Target, a YbjN domain-containing protein from Enterobacterales: MDIINKKTTLDDIKKFLSENGYECDEVVENRLIFTIKGVKSSAAMMPSGNILFMITLQLKDGLNEYEVLKKVNEINFQIISGNLSVKDGVAMFCYTLIRPYGMGAKSFKEFVDYHTFTMSYIVEELGLSEITK

Starting binder, an 87-residue minibinder: SEPYRLTPRTRRILERALERLGDEHPELRRVLRRILRADDEDPELLSNFIIIVQDSDDEGVESVSSGGNVIVIKLPGVIVIIIIQNQ

The target site spans strands bearing Arg31, Thr56 and the nonpolar Ala44, Met46, Leu52, Met54, Val90 and Met92, plus loops bearing Glu29 and Asp88. All structures and shifts in binding are computed, with no experimental confirmation.

Each variant is compared with the incumbent, the best design so far. Changed residues are always the binder's, and the partners they touch are the target's.

## Positions 1 and 83

What follows from Ser1 to Asn and Ile83 to Ala? Ser1 has no steady partner, while Ile83 rests against Met92.

Prediction: Affinity falls, and no reliable pose emerges. Alanine may be too small to cover this nonpolar patch.

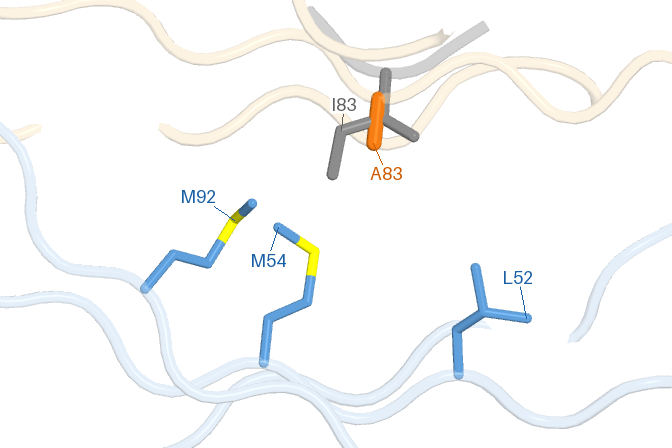
Ile83 to Ala near target Leu52, Met54 and Met92, with the old side chain gray, the new orange and target residues blue. Dashes in these pictures mark polar contacts in a single prediction; a bond that most other predictions lack is treated as absent in the text.

## Positions 6 and 10

Leu6 grazes Glu29, and helical Thr10 hydrogen-bonds to it. Do Leu6 to His and Thr10 to Lys help?

Prediction: The pair is computed to be unfavorable, leaving the pose uncertain. Lysine complements glutamate's charge but may not replace a short, well-placed hydroxyl.

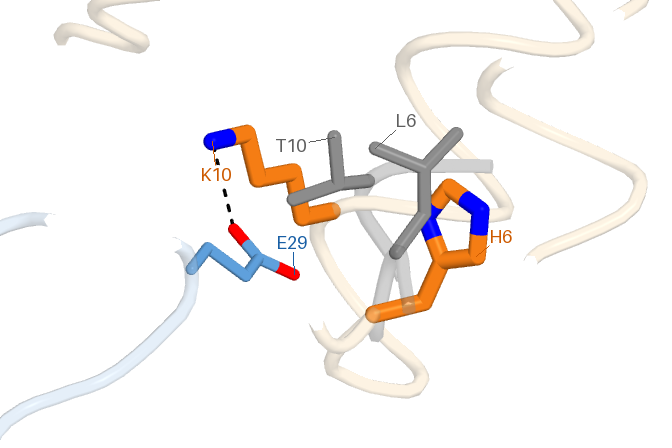
Thr10 to Lys and Leu6 to His beside target Glu29.

## Positions 70 and 83

Val70 brushes Lys87, and Ile83 touches Met92. How do Val70 to Tyr and Ile83 to Trp fare?

Prediction: Affinity barely moves. Tyr70 hydrogen-bonds to Ser85 and meets Lys87 and Met92, while Trp83 reaches Leu52 and Cys94. Losses at target Arg31, Ser48 and Met54 may offset these gains.

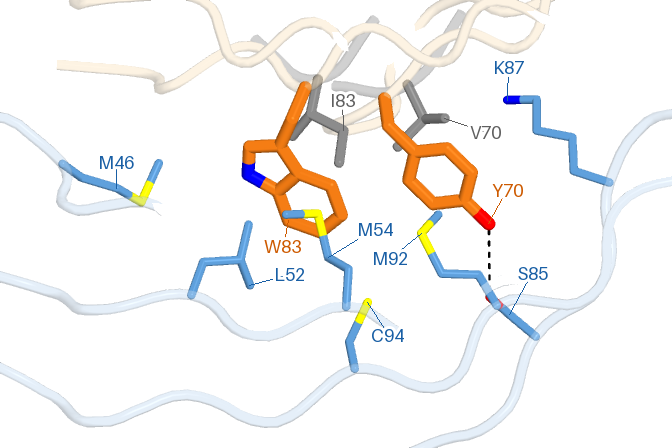
Ile83 to Trp and Val70 to Tyr among target Leu52, Ser85, Lys87, Met92 and Cys94.

## Positions 1 and 81

What about Ser1 to Ala, at the free terminus, with Ile81 to Leu, against Val90?

Prediction: Computed binding holds steady. Leu81 keeps the Val90 contact, so either greasy isomer seems to serve.

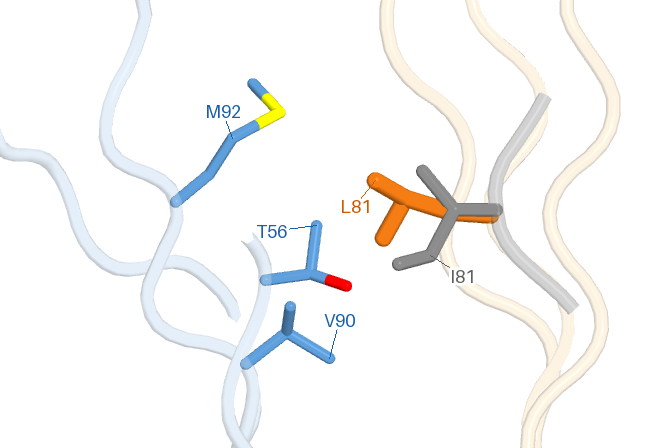
Ile81 to Leu near target Thr56, Val90 and Met92.

## Positions 10 and 70

Thr10 bonds to Glu29, and Val70 skims Lys87. Would Thr10 to Arg and Val70 to Asp suit these charged partners?

Prediction: They are predicted to impair binding, and the pose is unresolved. Losing threonine's hydrogen bond could be responsible, as could aspartate's poor fit in a strand.

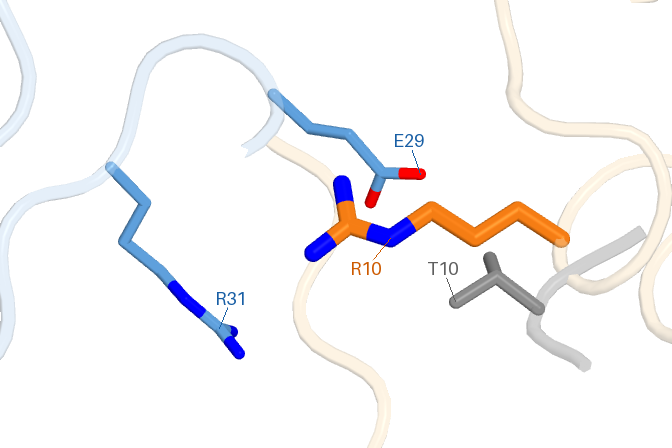
Thr10 to Arg near target Glu29 and Arg31.

## Positions 4 and 52

Tyr4 lies against Glu29 and Asn30, and Ile52 against Arg31. What do Tyr4 to Asn and Ile52 to Glu bring?

Prediction: Affinity rises, making this the incumbent. Glu52 forms a salt bridge with Arg31 and a hydrogen bond to Thr56, plausibly suiting these polar neighbours better than isoleucine. Asn4 makes little contact, but the binder's Pro3 gains backbone hydrogen bonds with Glu29 and Asn30.

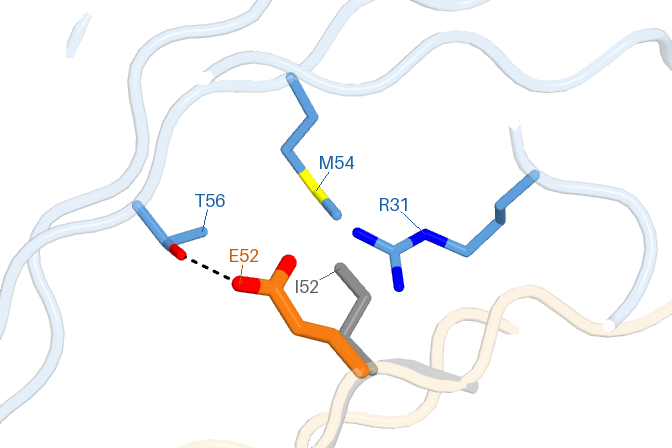
Ile52 to Glu with target Arg31, Met54 and Thr56.

## Positions 48 and 52

Asn48 grazes Pro47, and Glu52 links Arg31 and Thr56. What happens with Asn48 to Asp and Glu52 to Pro?

Prediction: Affinity falls sharply, with no dependable pose. Proline removes the carboxylate and probably distorts the binder's first strand.

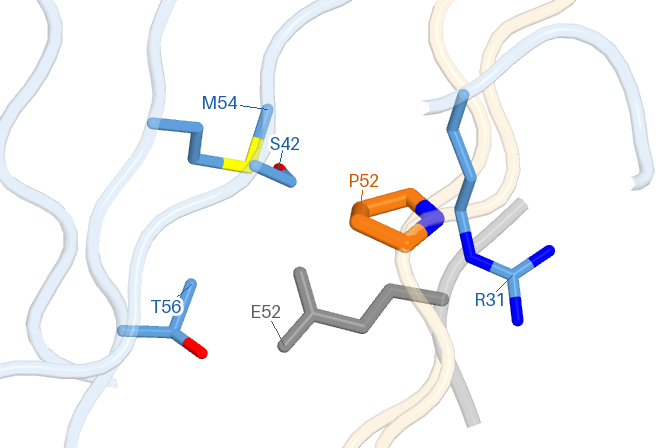
Glu52 to Pro near target Arg31, Met54 and Thr56.

## Positions 6 and 56

Leu6 and Ser56 lightly touch Glu29 and Gln58, respectively. Is anything gained by Leu6 to Arg and Ser56 to Ala?

Prediction: The computed effect is unfavorable, although Arg6 bonds to Glu29's backbone. Perhaps the cost arises elsewhere: the binder's Lys74 loses its bond to Asp88, and its Asp57 approaches the target's like-charged Asp61.

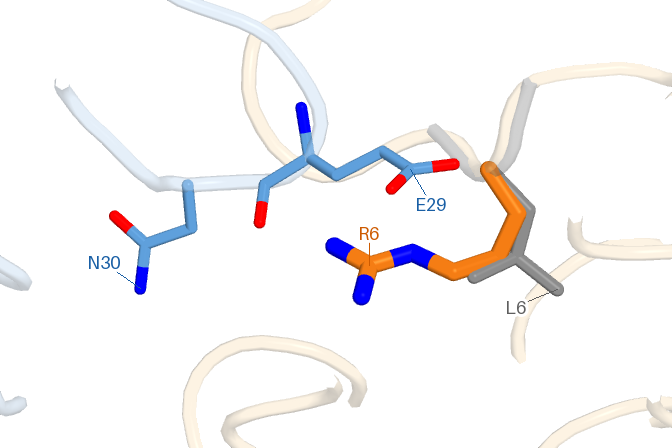
Leu6 to Arg beside target Glu29 and Asn30.

## Positions 72 and 74

Val72 sits against Lys87 and Asp88, and Lys74 bonds to Asp88's backbone. Do Val72 to Ile and Lys74 to Arg matter?

Prediction: They are predicted to improve binding and join the incumbent. Ile72 also reaches Val90, while Arg74 keeps the backbone bond. Slightly larger side chains may fit this loop more snugly.

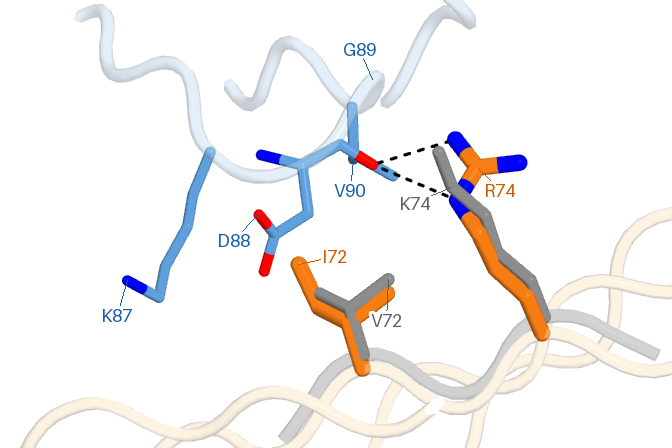
Val72 to Ile and Lys74 to Arg along target Lys87, Asp88 and Val90.

## Positions 50 and 51

Ile50 contacts Arg31, Ala44 and Leu52, while Ile51 skims Glu29 and Arg31. What comes of Ile50 to Tyr and Ile51 to Leu?

Prediction: Affinity rises, and both changes are kept. Tyr50 extends to Ser42 and Met54, and Leu51's backbone bonds to Arg31. The broad ring probably covers more of this largely nonpolar surface.

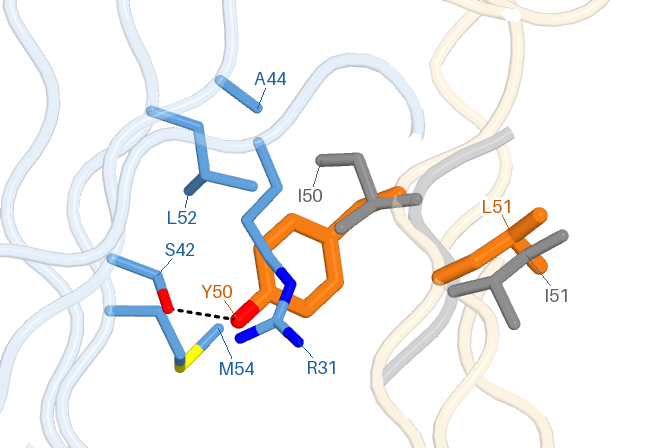
Ile50 to Tyr and Ile51 to Leu with target Arg31, Ser42, Ala44, Leu52 and Met54.

## Positions 52 and 79

Glu52 now lies against Arg31 and bonds to Thr56, while Ile79 contacts Gln58 and Val90. How do Glu52 to Ile and Ile79 to Ser compare?

Prediction: Affinity drops steeply, and the pose becomes doubtful. Giving up both a polar anchor and nonpolar packing is the likely cause.

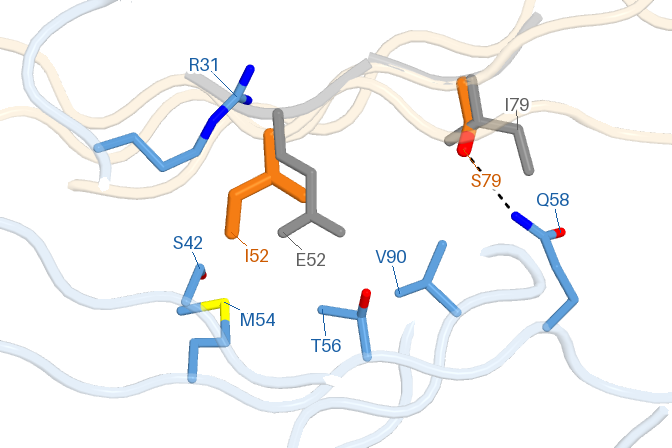
Glu52 to Ile and Ile79 to Ser near target Arg31, Thr56, Gln58 and Val90.

## Positions 6 and 72

Leu6 brushes Glu29, and Ile72 nestles against Lys87, Asp88 and Val90. What about Leu6 to Val and Ile72 to Tyr?

Prediction: The pair is computed to be strongly unfavorable. Tyr72 reaches Met92 but leaves Asp88, and the binder's Ser65 and Arg74 also lose packing there. The ring may be too bulky for this loop.

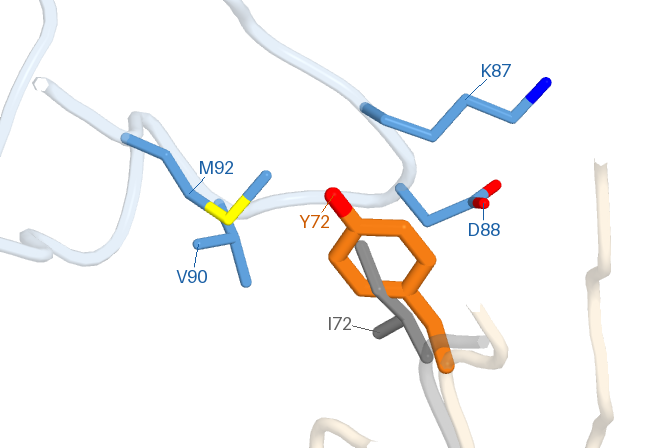
Ile72 to Tyr among target Lys87, Asp88, Val90 and Met92.

## Positions 47 and 52

Ser47 grazes Asn30, Met45 and Pro47, while Glu52 spans Arg31 and Thr56. What results from Ser47 to Tyr and Glu52 to Gln?

Prediction: Binding is predicted to suffer greatly, with no trustworthy pose. Glutamine keeps glutamate's shape but drops its charge, which may matter beside Arg31; tyrosine could also crowd the interface.

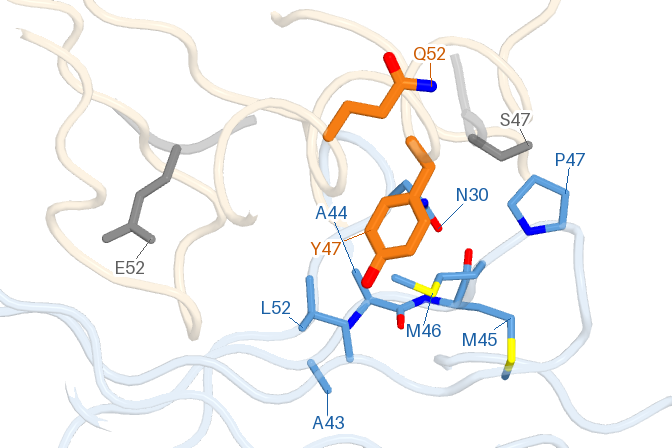
Glu52 to Gln and Ser47 to Tyr, overlaid on the earlier pose, with target Asn30, Met45 and Pro47.

## Positions 7 and 52

Thr7 packs and hydrogen-bonds with Glu29, and Glu52 engages Arg31 and Thr56. Can the binder accept Thr7 to Ser and Glu52 to Ile?

Prediction: Affinity falls a long way. Ser7 retains the hydrogen bonds but not the packing. Ile52 trades both polar partners for Met54, probably the costlier loss.

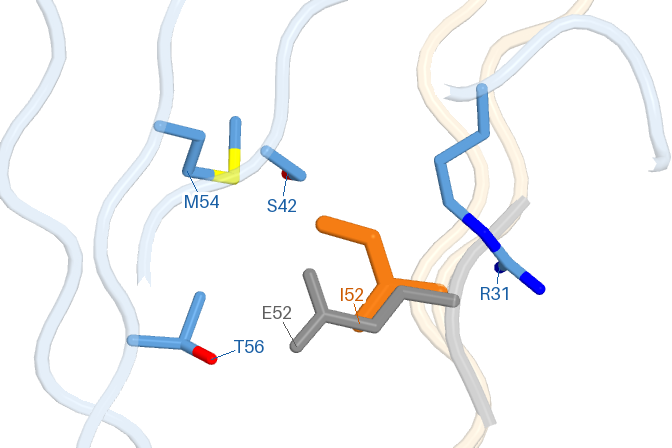
Glu52 to Ile with target Arg31, Met54 and Thr56.

## Positions 3 and 49

Pro3 pairs its backbone with Glu29 and Asn30, and Phe49 skims Asn30. Do Pro3 to Met and Phe49 to Tyr shift anything?

Prediction: Affinity is essentially unchanged. Met3 keeps the pairing and adds contact with Asp11 and Val27, while Tyr49 stays peripheral. The backbone seems to matter more here than the side chain.

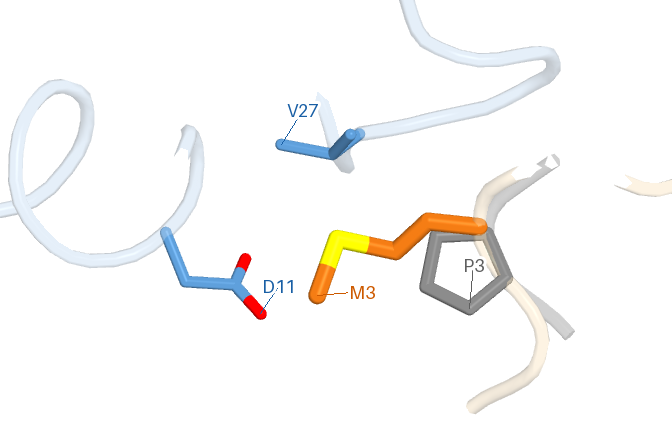
Pro3 to Met near target Asp11 and Val27.

## Positions 54 and 85

Gln54 hydrogen-bonds to Thr56 and Gln58, and Gln85 leans on Met46. Where do Gln54 to His and Gln85 to Asp lead?

Prediction: The pair is computed to be favorable and enters the incumbent. His54 packs against Thr56 without the old bonds. Asp85 keeps Met46 and bonds to Ser48 and Asn50, whose polar groups plausibly suit a short carboxylate.

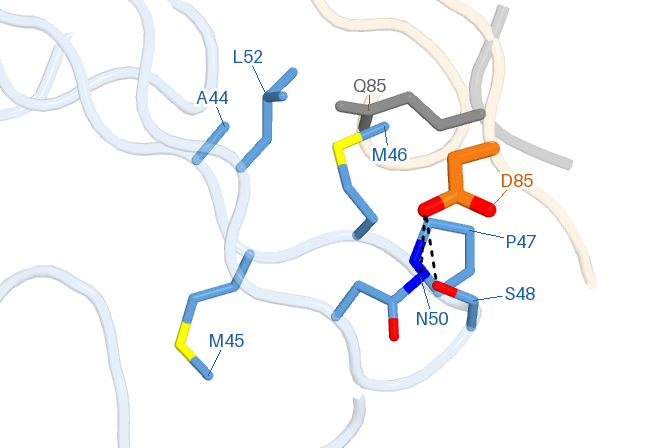
Gln85 to Asp with target Met46, Ser48 and Asn50.

## Positions 50 and 54

Tyr50 covers Arg31, Ser42, Ala44, Met46 and Leu52, and His54 rests on Thr56. What do Tyr50 to Phe and His54 to Gln do?

Prediction: They are predicted to impair binding severely. Phe50 exchanges Met46 for Met54, and Gln54 regains its hydrogen bonds. These contacts do not explain so large a drop.

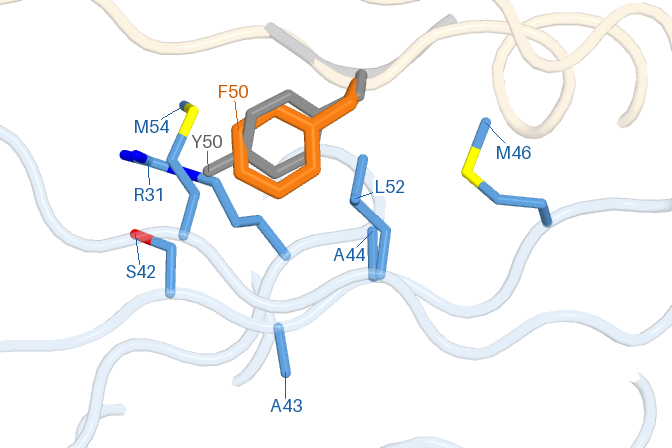
Tyr50 to Phe among target Arg31, Ser42, Ala44, Met46, Leu52 and Met54.

## Positions 50 and 52

With Tyr50 over the nonpolar patch and Glu52 bonded to Thr56, how do Tyr50 to Val and Glu52 to Ile perform?

Prediction: Affinity falls heavily. Val50 loses Arg31, Ser42 and Leu52, and Ile52 cannot hydrogen-bond to Thr56. Reduced coverage and poorer polar matching probably both contribute.

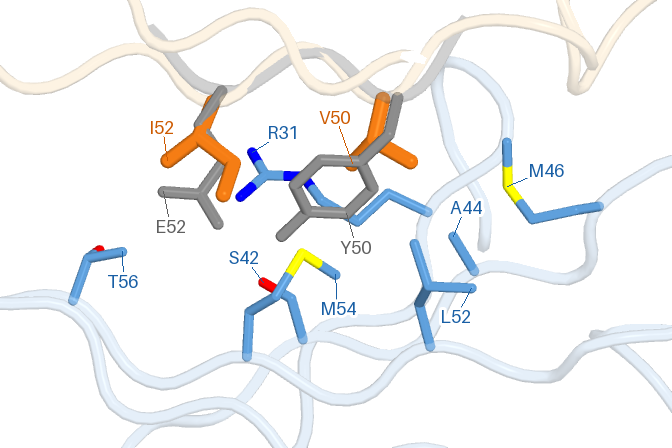
Tyr50 to Val and Glu52 to Ile near target Arg31, Ser42, Leu52 and Thr56.

## What the target wants

The best design, with a confidently modelled interface and far higher predicted affinity than the start: SEPNRLTPRTRRILERALERLGDEHPELRRVLRRILRADDEDPELLSNFYLEVHDSDDEGVESVSSGGNVIIIRLPGVIVIIIIDNQ

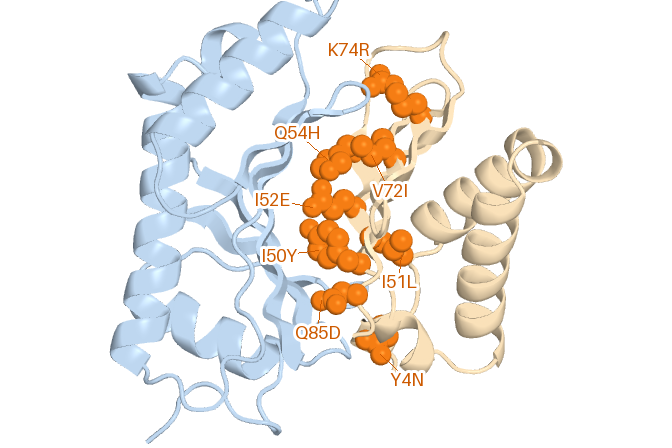
The final complex, with the target pale blue, the binder pale orange and changed side chains as orange spheres.

The binder carries forward Asn4, Tyr50, Leu51, Glu52, His54, Ile72, Arg74 and Asp85. Changes always come in pairs, so individual credit remains an inference.

The predictions favor a first strand with tyrosine at 50 over the target's nonpolar patch, glutamate at 52 between target Arg31 and Thr56, and histidine at 54 against Thr56. They also favor Asp85 facing target Ser48 and Asn50, and Ile72 and Arg74 along the target's Asp88 loop. Threonines at binder positions 7 and 10 hold target Glu29, while sizeable nonpolar side chains at 79, 81 and 83 cover target Val90, Met92 and Leu52.

The predictions argue against replacing the binder's Glu52 or Tyr50, putting long cations at 10 or an aromatic ring at 72, and shrinking 79 or 83.